Interface edits in a minibinder against a Streptococcus alpha/beta hydrolase

The binder covered a leucine- and valine-rich surface of a Streptococcus alpha/beta hydrolase, formed by loops and helices and bordered by polar and charged residues. All structures and binding outcomes described here were computed, not measured.

Target sequence: MFFQSSGTAKASIVFYQGALVEETAYANLAKNLAQEGFDVYLLKTPLNLPVLSSNKALKVIAKNNLSNVYLAGHSLGGVVACLNAADSDSQAISGLILLASYLSEKTDLSDSDLKVLSITTSNDKVLHWDNYEKAKKRLPGDTEYLTIVGGNHSGFGDYGKQTKDGKATISQTEQENQIISAITNFID

Starting binder, 66 residues: DFTPEDLAMMRRLVKDVKKAKNKEEMEEIFKKYFAKLKGLDPEAVTPEFRKAMKLMKELFIEHGFF

The two are predicted to dock like this:
């Protein structure tokens, strides 16, 4: 799905869905980011599994001749976005936006020039927090971190509450608004 | 591209993965499906599917869905 900004886009965001979550669950986030002046590409992957199209963002970048690209994803989708950034020598990729996500153990971006924004929530019971903390050493030293107080893992998309998640103490709309503000300030 | 046979096996795997309650059950599920892959003719599924299965196992075990 493509969400076009009005006028010249500030940047392009290419977004991987969370595993087993329809890409349309991120449509409100993408629409609101487009209103902030971003072109947004919500990737559809086979069976809603980013691992089944683990290079799709790179294909979208090449096909559309994109520049100033931020690879993004929620949960496992964010892991695949990181793999794309690590495996690509493309100068089109400017950074990463990680929503409740972290680098896999074999990925090291500590010496990368990529800009990184890592957004988590205080009530997330799905994220492997020990692995998240260990992964920080493998991100660039100037990585930006935000914890949305009162949000949960499921609140990053419109797909209901995921089993074993924590209870949100803010609305999903409020969580989404903080995500949009953080992304806009990060890229601007 | 994945074949219908690739996707049929992946759909069965996804159904089983959704039922896993812990890391040990997840590991047993992948062990079962990799044993099936080893027993197949090398051309019964695509190389792309075999690569995707390896990546899926690695990421699901590391990043947890249970």
């Amino acid at each position: 799905m493509f969400f076009q900004s009005s006028g010249t886009a500030k940047a392009s965001i290419v977004f991987y869905q969370g595993a087993l979550v329809e890409e349309t669950a991120y449509a409100n986030l993408a629409k609101n980011l487009a209103q902030e002046g971003f072109d947004v590409y919500l990737l559809k992957t086979p069976l809603n599994l980013p691992v089944l199209s683990s290079n799709k963002a790179l294909k979208v970048i090449a096909k559309n001749n994109l520049s100033n690209v931020y690879l993004a994803g929620h949960s496992l989708g964010g892991v695949v976005a990181c793999l794309n950034a690590a495996d690509s020598d493309s100068q089109a990729i400017s950074g990463l936006i990680l929503l409740a996500s972290y680098l896999s153990e074999k990925t090291d971006l500590s010496d990368s020039d990529l800009k990184v924004l890592s957004i988590t929530t205080s009530n997330d019971k799905v994220l492997h927090w020990d692995n998240y903390e260990k992964a920080k050493k493998r991100l660039p030293g100037d990585t930006e971190y935000l914890t949305i107080v009162g949000g949960n893992h499921s609140g990053f998309g419109d797909y209901g509450k995921q089993t074993k998640d924590g209870k949100a103490t803010i609305s999903q709309t409020e969580q989404e608004n903080q995500i949009i503000s953080a992304i806009t300030n990060f890229i601007d | 591209d994945f074949t219908p046979e690739d996707l049929a096996m992946m759909r069965r795997l996804v159904k089983d993965v959704k039922k896993a309650k812990n890391k040990e059950e997840m590991e047993e599920i992948f062990k079962k499906y990799f044993a099936k892959l080893k027993g197949l003719d090398p051309e019964a599924v695509t190389p792309e599917f075999r690569k995707a299965m390896k990546l899926m196992k690695e990421l699901f075990i590391e990043h947890g869905f249970f």

The binder's N-terminus and helix 1 lay against target loop residues L20, L47, L49 and L52. Helix 3 covered target V51, L76, V79 and L83 and reached the loop from Y102 to K106, while the C-terminal tail met target A19 and H128. Each mutant was made from and compared with the reference, the best binder so far.

1. L7V+R11H+E58D+E62V was predicted to bind much worse and could not be placed reliably. In the reference, R11 touched target L47, E58 formed a salt bridge with target K106, and E62 hydrogen-bonded to the target E105 backbone. Aspartate has less reach and valine's side chain cannot hydrogen-bond, which may have loosened helix 3.

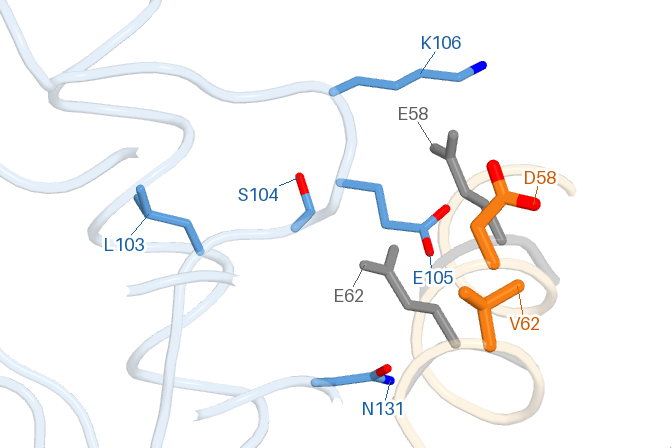
E62V and E58D, with old side chains in gray, new ones in orange, and target residues including S104, E105 and K106 in blue. Only one of the repeated predictions is pictured each time, with dashes for its possible hydrogen bonds; the description keeps to bonds found in a majority of the models.

2. A52L+F66Y was predicted to be very harmful. L52 in helix 3 made fuller contact with target L52 than alanine had, and Y66 in the tail still met target H128. These contacts did not explain the loss.

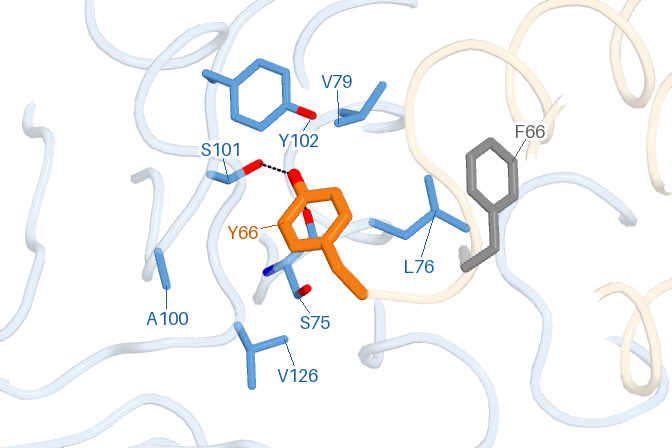
F66Y near target S75, Y102 and V126, with the old binder laid onto the new pose.

3. With M10F+V14I, predicted binding was stronger, and both helix 1 edits were carried forward. F10 kept methionine's contacts with target L47 and L52, although both it and binder M56 lost target L49. Where valine had only grazed the surface, I14 rested against target L20, L47 and L49, suggesting that the pair filled this leucine patch better.

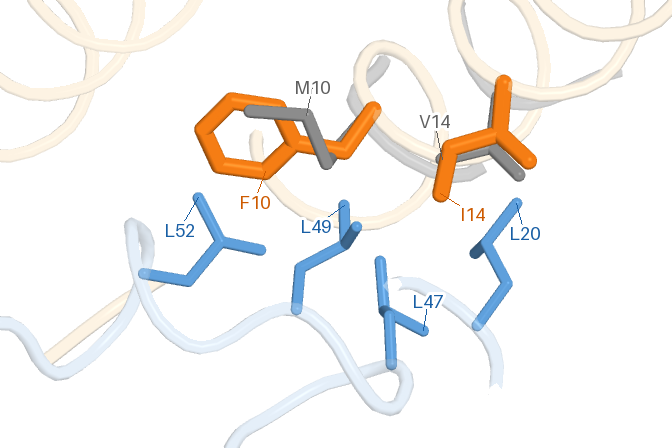
M10F and V14I with target L20, L47, L49 and L52.

4. F10I+E58Q was predicted to be strongly deleterious, and no dependable pose emerged. F10 had lain against target L47 and L52, whereas E58 now only brushed target K106. Loss of the ring was thus the likelier cause, though it was not tested alone.

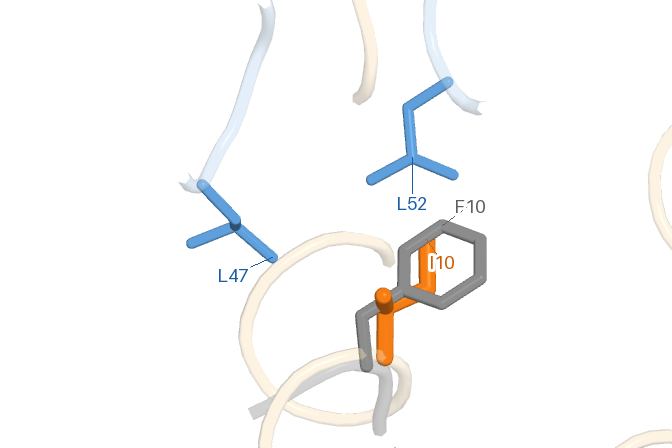
F10I with target L47 and L52.

5. Predicted binding was much weaker for F10Y+R11S+I14A+F60Y, whose placement was uncertain. The edits shortened two side chains touching target L47 and added hydroxyls to rings beside target L52 and L76. Less nonpolar bulk and more polarity probably suited these leucines poorly.

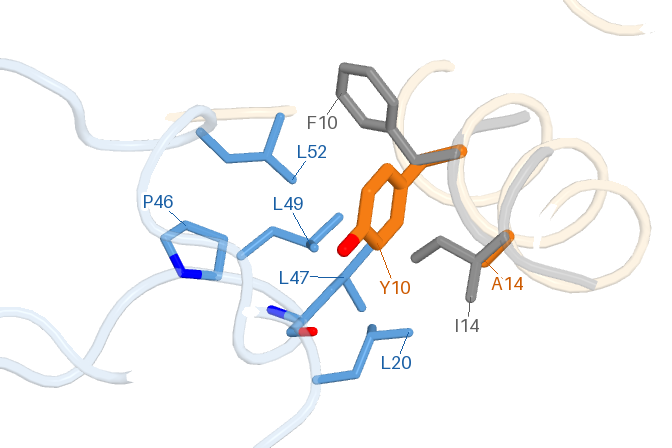
F10Y and I14A laid onto the earlier pose, near target L20, L47, L49 and L52.

6. The modelled interaction got much weaker with E62N+H63M. N62 lost glutamate's hold on target S104 and E105. M63 still touched target V79 and Y102, but a backbone hydrogen bond to Y102 replaced histidine's bonds to Y102 and S104. The tail also left target H128, suggesting poorer anchoring around the end of helix 3.

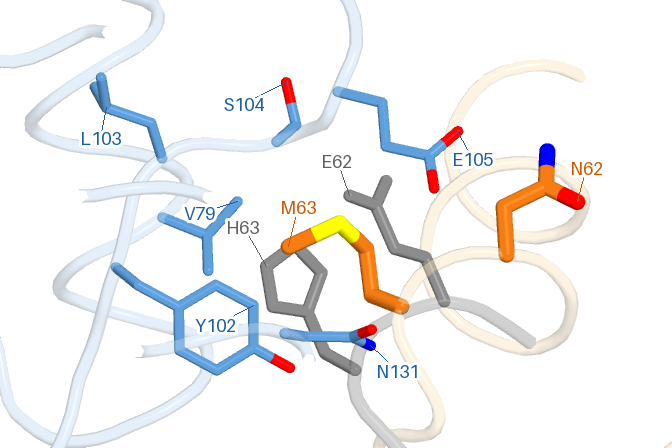
H63M and E62N with target V79, Y102, S104, E105 and N131.

7. F2Y+E27K+H63F+F66Q was predicted to be beneficial and became the reference. Near the N-terminus, Y2 added contact with target P46 and a hydrogen bond to the target L52 backbone. F63 gave up histidine's hydrogen bonds but reached target L76. Q66 exchanged contact with target H128 for a backbone bond to target Q162, while position 27 in helix 2 stayed off the interface. Broader nonpolar contact may have outweighed the loss of backbone bonds from binder E62 and G64, but no single edit could be credited.

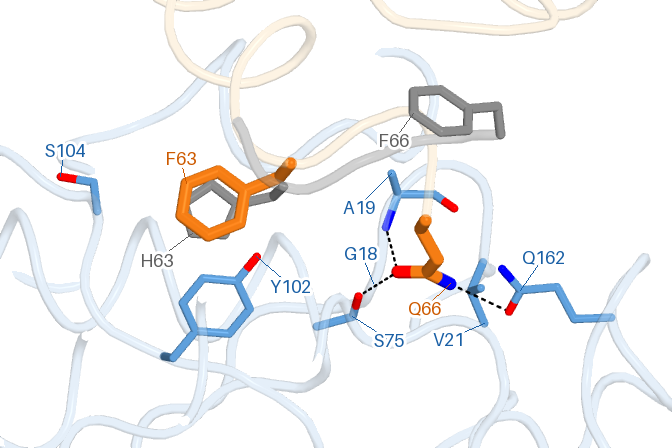
H63F and F66Q with target S75, Y102, S104 and Q162.

8. I14W+M56I+L59R+Q66N was predicted to bind far worse, without a reliable pose. L59 had sat among target L76, V79 and L83, an unlikely home for a charge, and tryptophan may have crowded the site of I14. The effects of the two milder edits could not be separated out.

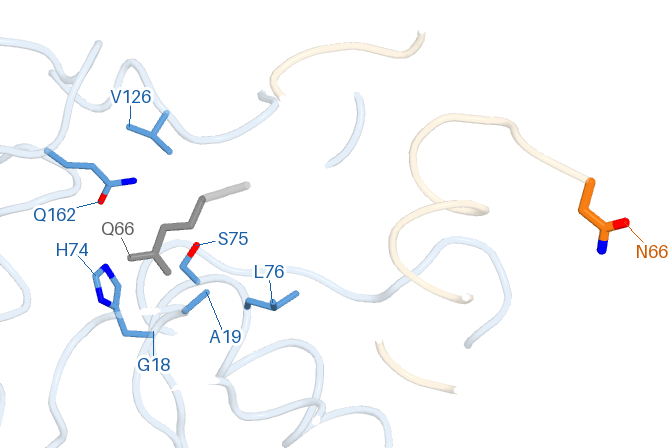
Q66N laid onto the earlier pose, near target S75, V126 and Q162.

9. L7S+E62R was predicted to be very harmful and left the binding mode unresolved. Serine removed a leucine that had touched target L47. Arginine might have been expected to complement target E105, but it cannot accept a backbone hydrogen bond as E62 presumably did.

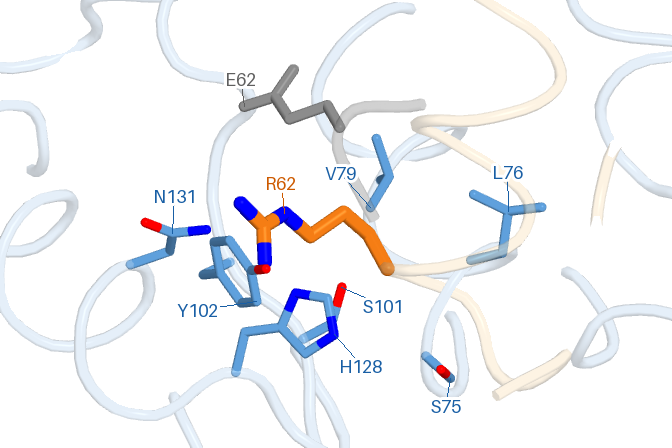
E62R laid onto the earlier pose, near target Y102, H128 and N131.

10. For I14F+A52M, predicted binding was far weaker. F14 traded target L20 for L52, and M52 reached target V51 and L52. Binder Y2 and F10 meanwhile lost target P46 and L47, respectively, so the added bulk may have displaced neighbouring side chains.

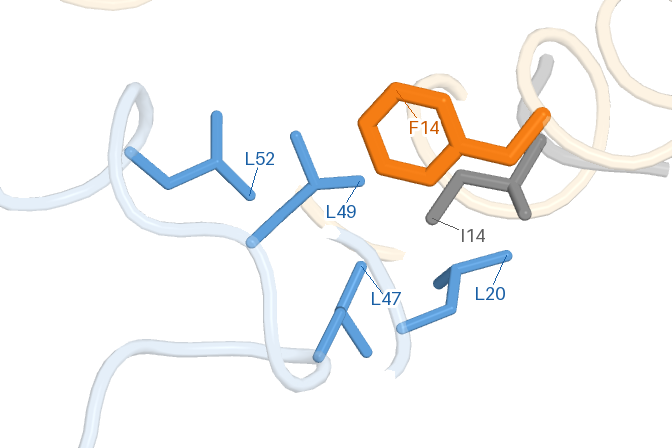
I14F with target L20, L47, L49 and L52.

11. F10M+E62V was predicted to be strongly deleterious, and the mutant could not be positioned with confidence. It lacked both the ring against target L47 and L52 and the carboxylate bonded to the target E105 backbone. Methionine had been tolerated in the starting binder, which pointed tentatively to E62V.

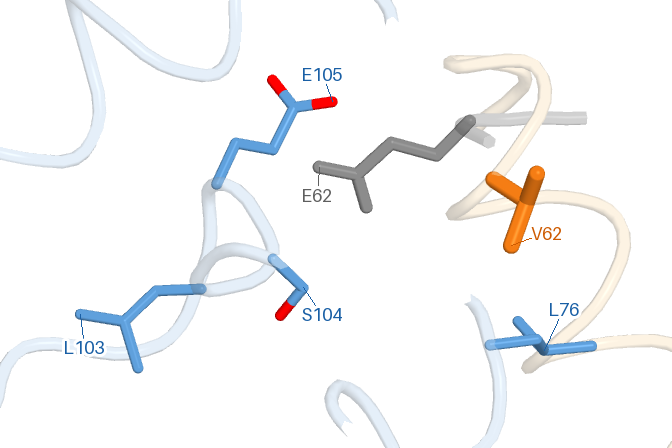
E62V laid onto the earlier pose, near target L103, S104 and E105.

12. The modelled interaction got weaker with L59M+E62Y. M59 kept leucine's contacts and added target V51. Y62 spread onto target Y102 and N131, bonding to the latter through its backbone, but lost the hydrogen bond to target E105. The wider contact apparently did not compensate.

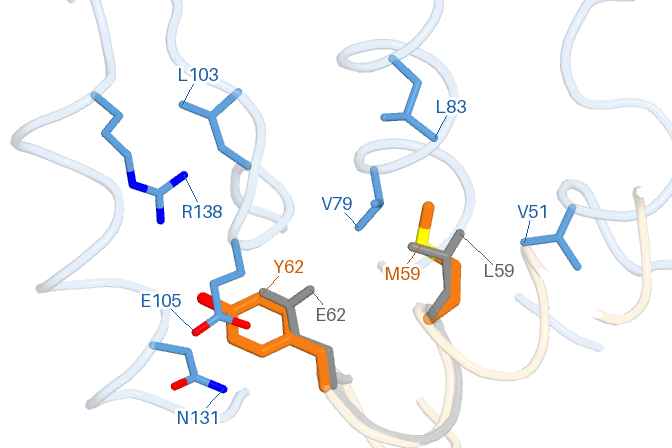
E62Y and L59M with target V51, V79, L83, E105 and N131.

13. L55A+F63N was predicted to bind much worse. A55 no longer reached target V51, and N63 retained none of the ring's contacts with target L76, V79, Y102 and S104. The binder shifted and its L59 left target V79, consistent with helix 3 needing larger nonpolar side chains to stay seated.

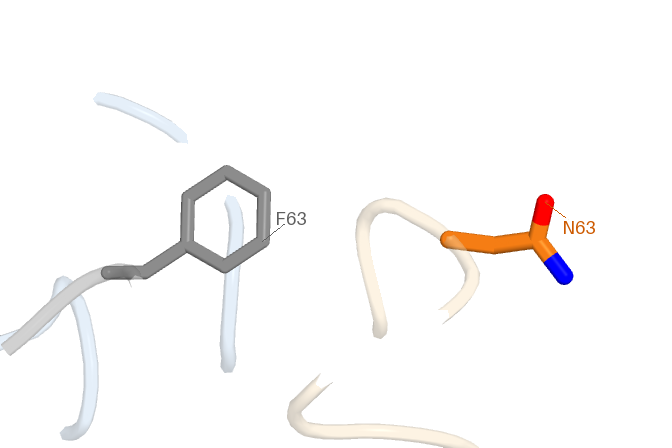
F63N with the old binder laid onto the new pose and no target residue close enough to draw.

14. Y33H+F65M was predicted to be helpful, and both edits entered the reference. Position 33 in helix 2 made no lasting target contact before or after, and M65 in the tail touched target L20 as phenylalanine had. The contacts left the gain unexplained.

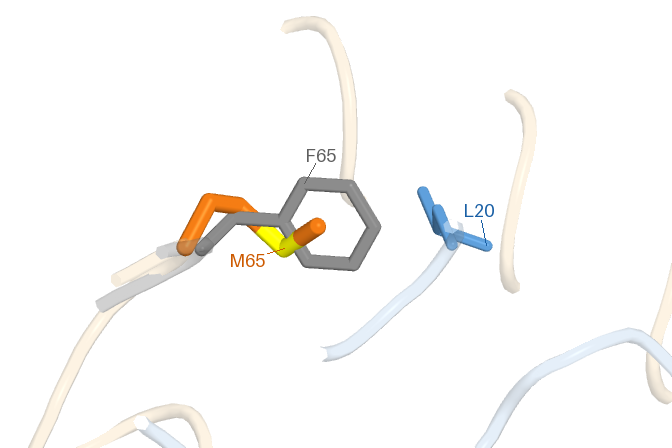
F65M with target L20.

15. Predicted binding was much weaker with D1Q+A52M+L55Q+E58Y. Position 1 stayed clear of the target, M52 gained target V51 and L52, and Y58 engaged target S104 and K106. However, binder Y2 lost target P46 and binder L59 lost target V79. Crowding by M52, or the polar Q55 against target V51, may have been responsible.

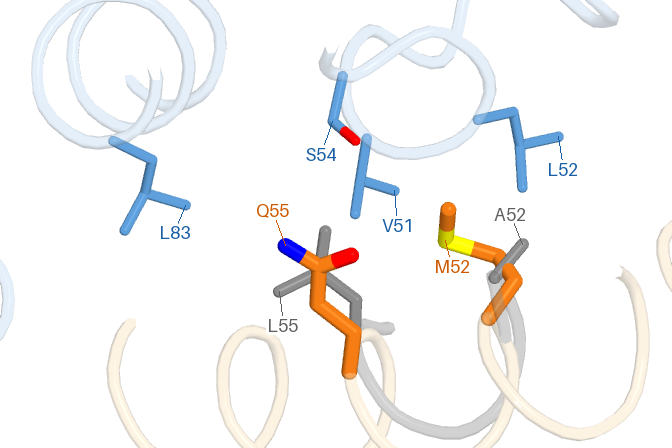
L55Q and A52M with target V51, L52, S54 and L83.

16. A52G+L55M+M56V+F63L made the modelled interaction far weaker. M55 moved from target V51 to S54, V56 only skimmed target V51 and L52, and L63 lost target L76 and S104. Binder Q66 also lost the hydrogen bonds it made in the reference to target S75, Y102 and H128. Smaller side chains probably covered the surface less well, and glycine may have destabilised helix 3.

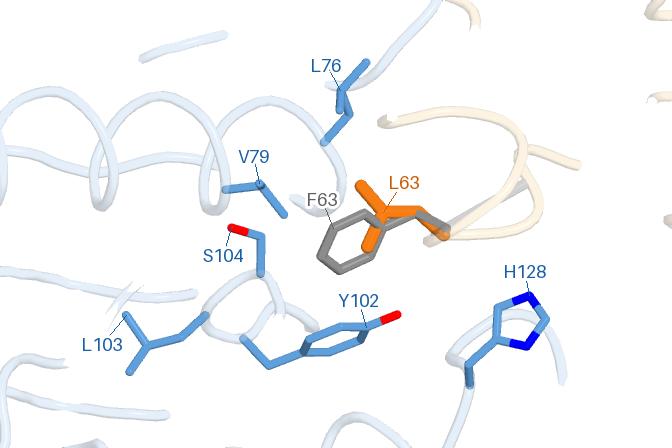
F63L with target L76, V79, Y102, S104 and H128.

17. E5L+M53F was predicted to be neutral and was not carried forward. Neither position, in helices 1 and 3 respectively, touched the target consistently with either side chain, which plausibly explained the tolerance. Elsewhere, binder E62 gained a hydrogen bond to target S104, and binder F10 lost target L47.

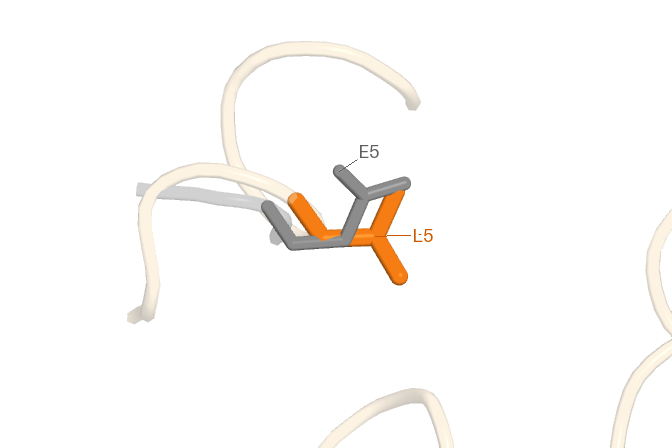
E5L, with no target residue close enough to draw.

18. F10E+I14L+E62K+F63L was predicted to be very harmful and gave no trustworthy pose. It put a charge where F10 had met target L47 and L52, reshaped the neighbouring I14, reversed the charge beside target E105 and removed the ring from target L76 and Y102. Any of these could have contributed.

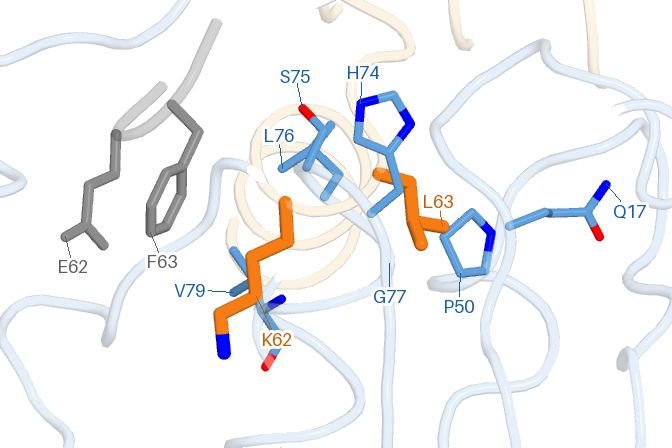
F63L and E62K laid onto the earlier pose, near target S75, L76 and V79.

Mutant 14 was the best design overall, carrying F2Y+M10F+V14I+E27K+Y33H+H63F+F65M+F66Q. It was predicted to bind far better than the starting binder, with a confidently modelled interface.

Final binder: DYTPEDLAMFRRLIKDVKKAKNKEEMKEIFKKHFAKLKGLDPEAVTPEFRKAMKLMKELFIEFGMQ

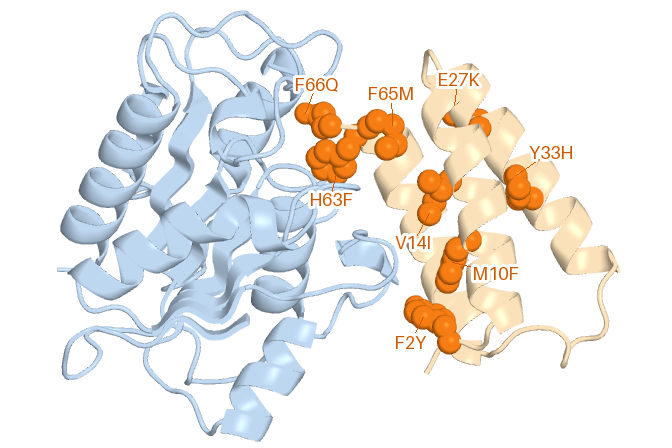
The final complex, with the target in pale blue, the binder in pale orange and side chains that differ from the start as orange spheres.

The predictions favored close-fitting nonpolar cover of target L20, L47, L49 and L52, supplied by binder L7, F10, I14 and M65, with Y2 adding a hydrogen bond at the edge. On helix 3, they favored hydrophobic L55, M56, L59 and F60 across target V51, L76 and V79, and an aromatic ring at 63 reaching target L76 and Y102. At the polar border, they favored E62, bonded to the target E105 backbone despite the like charge, and accommodated Q66, bonded to target S75, Y102 and H128.

The predictions disfavored designs that put small, polar or charged residues at the hydrophobic positions, placed an aromatic residue at 14, or replaced A52 or E62, even when new contacts formed. Because every mutant combined several edits, these preferences for individual positions remained inferences.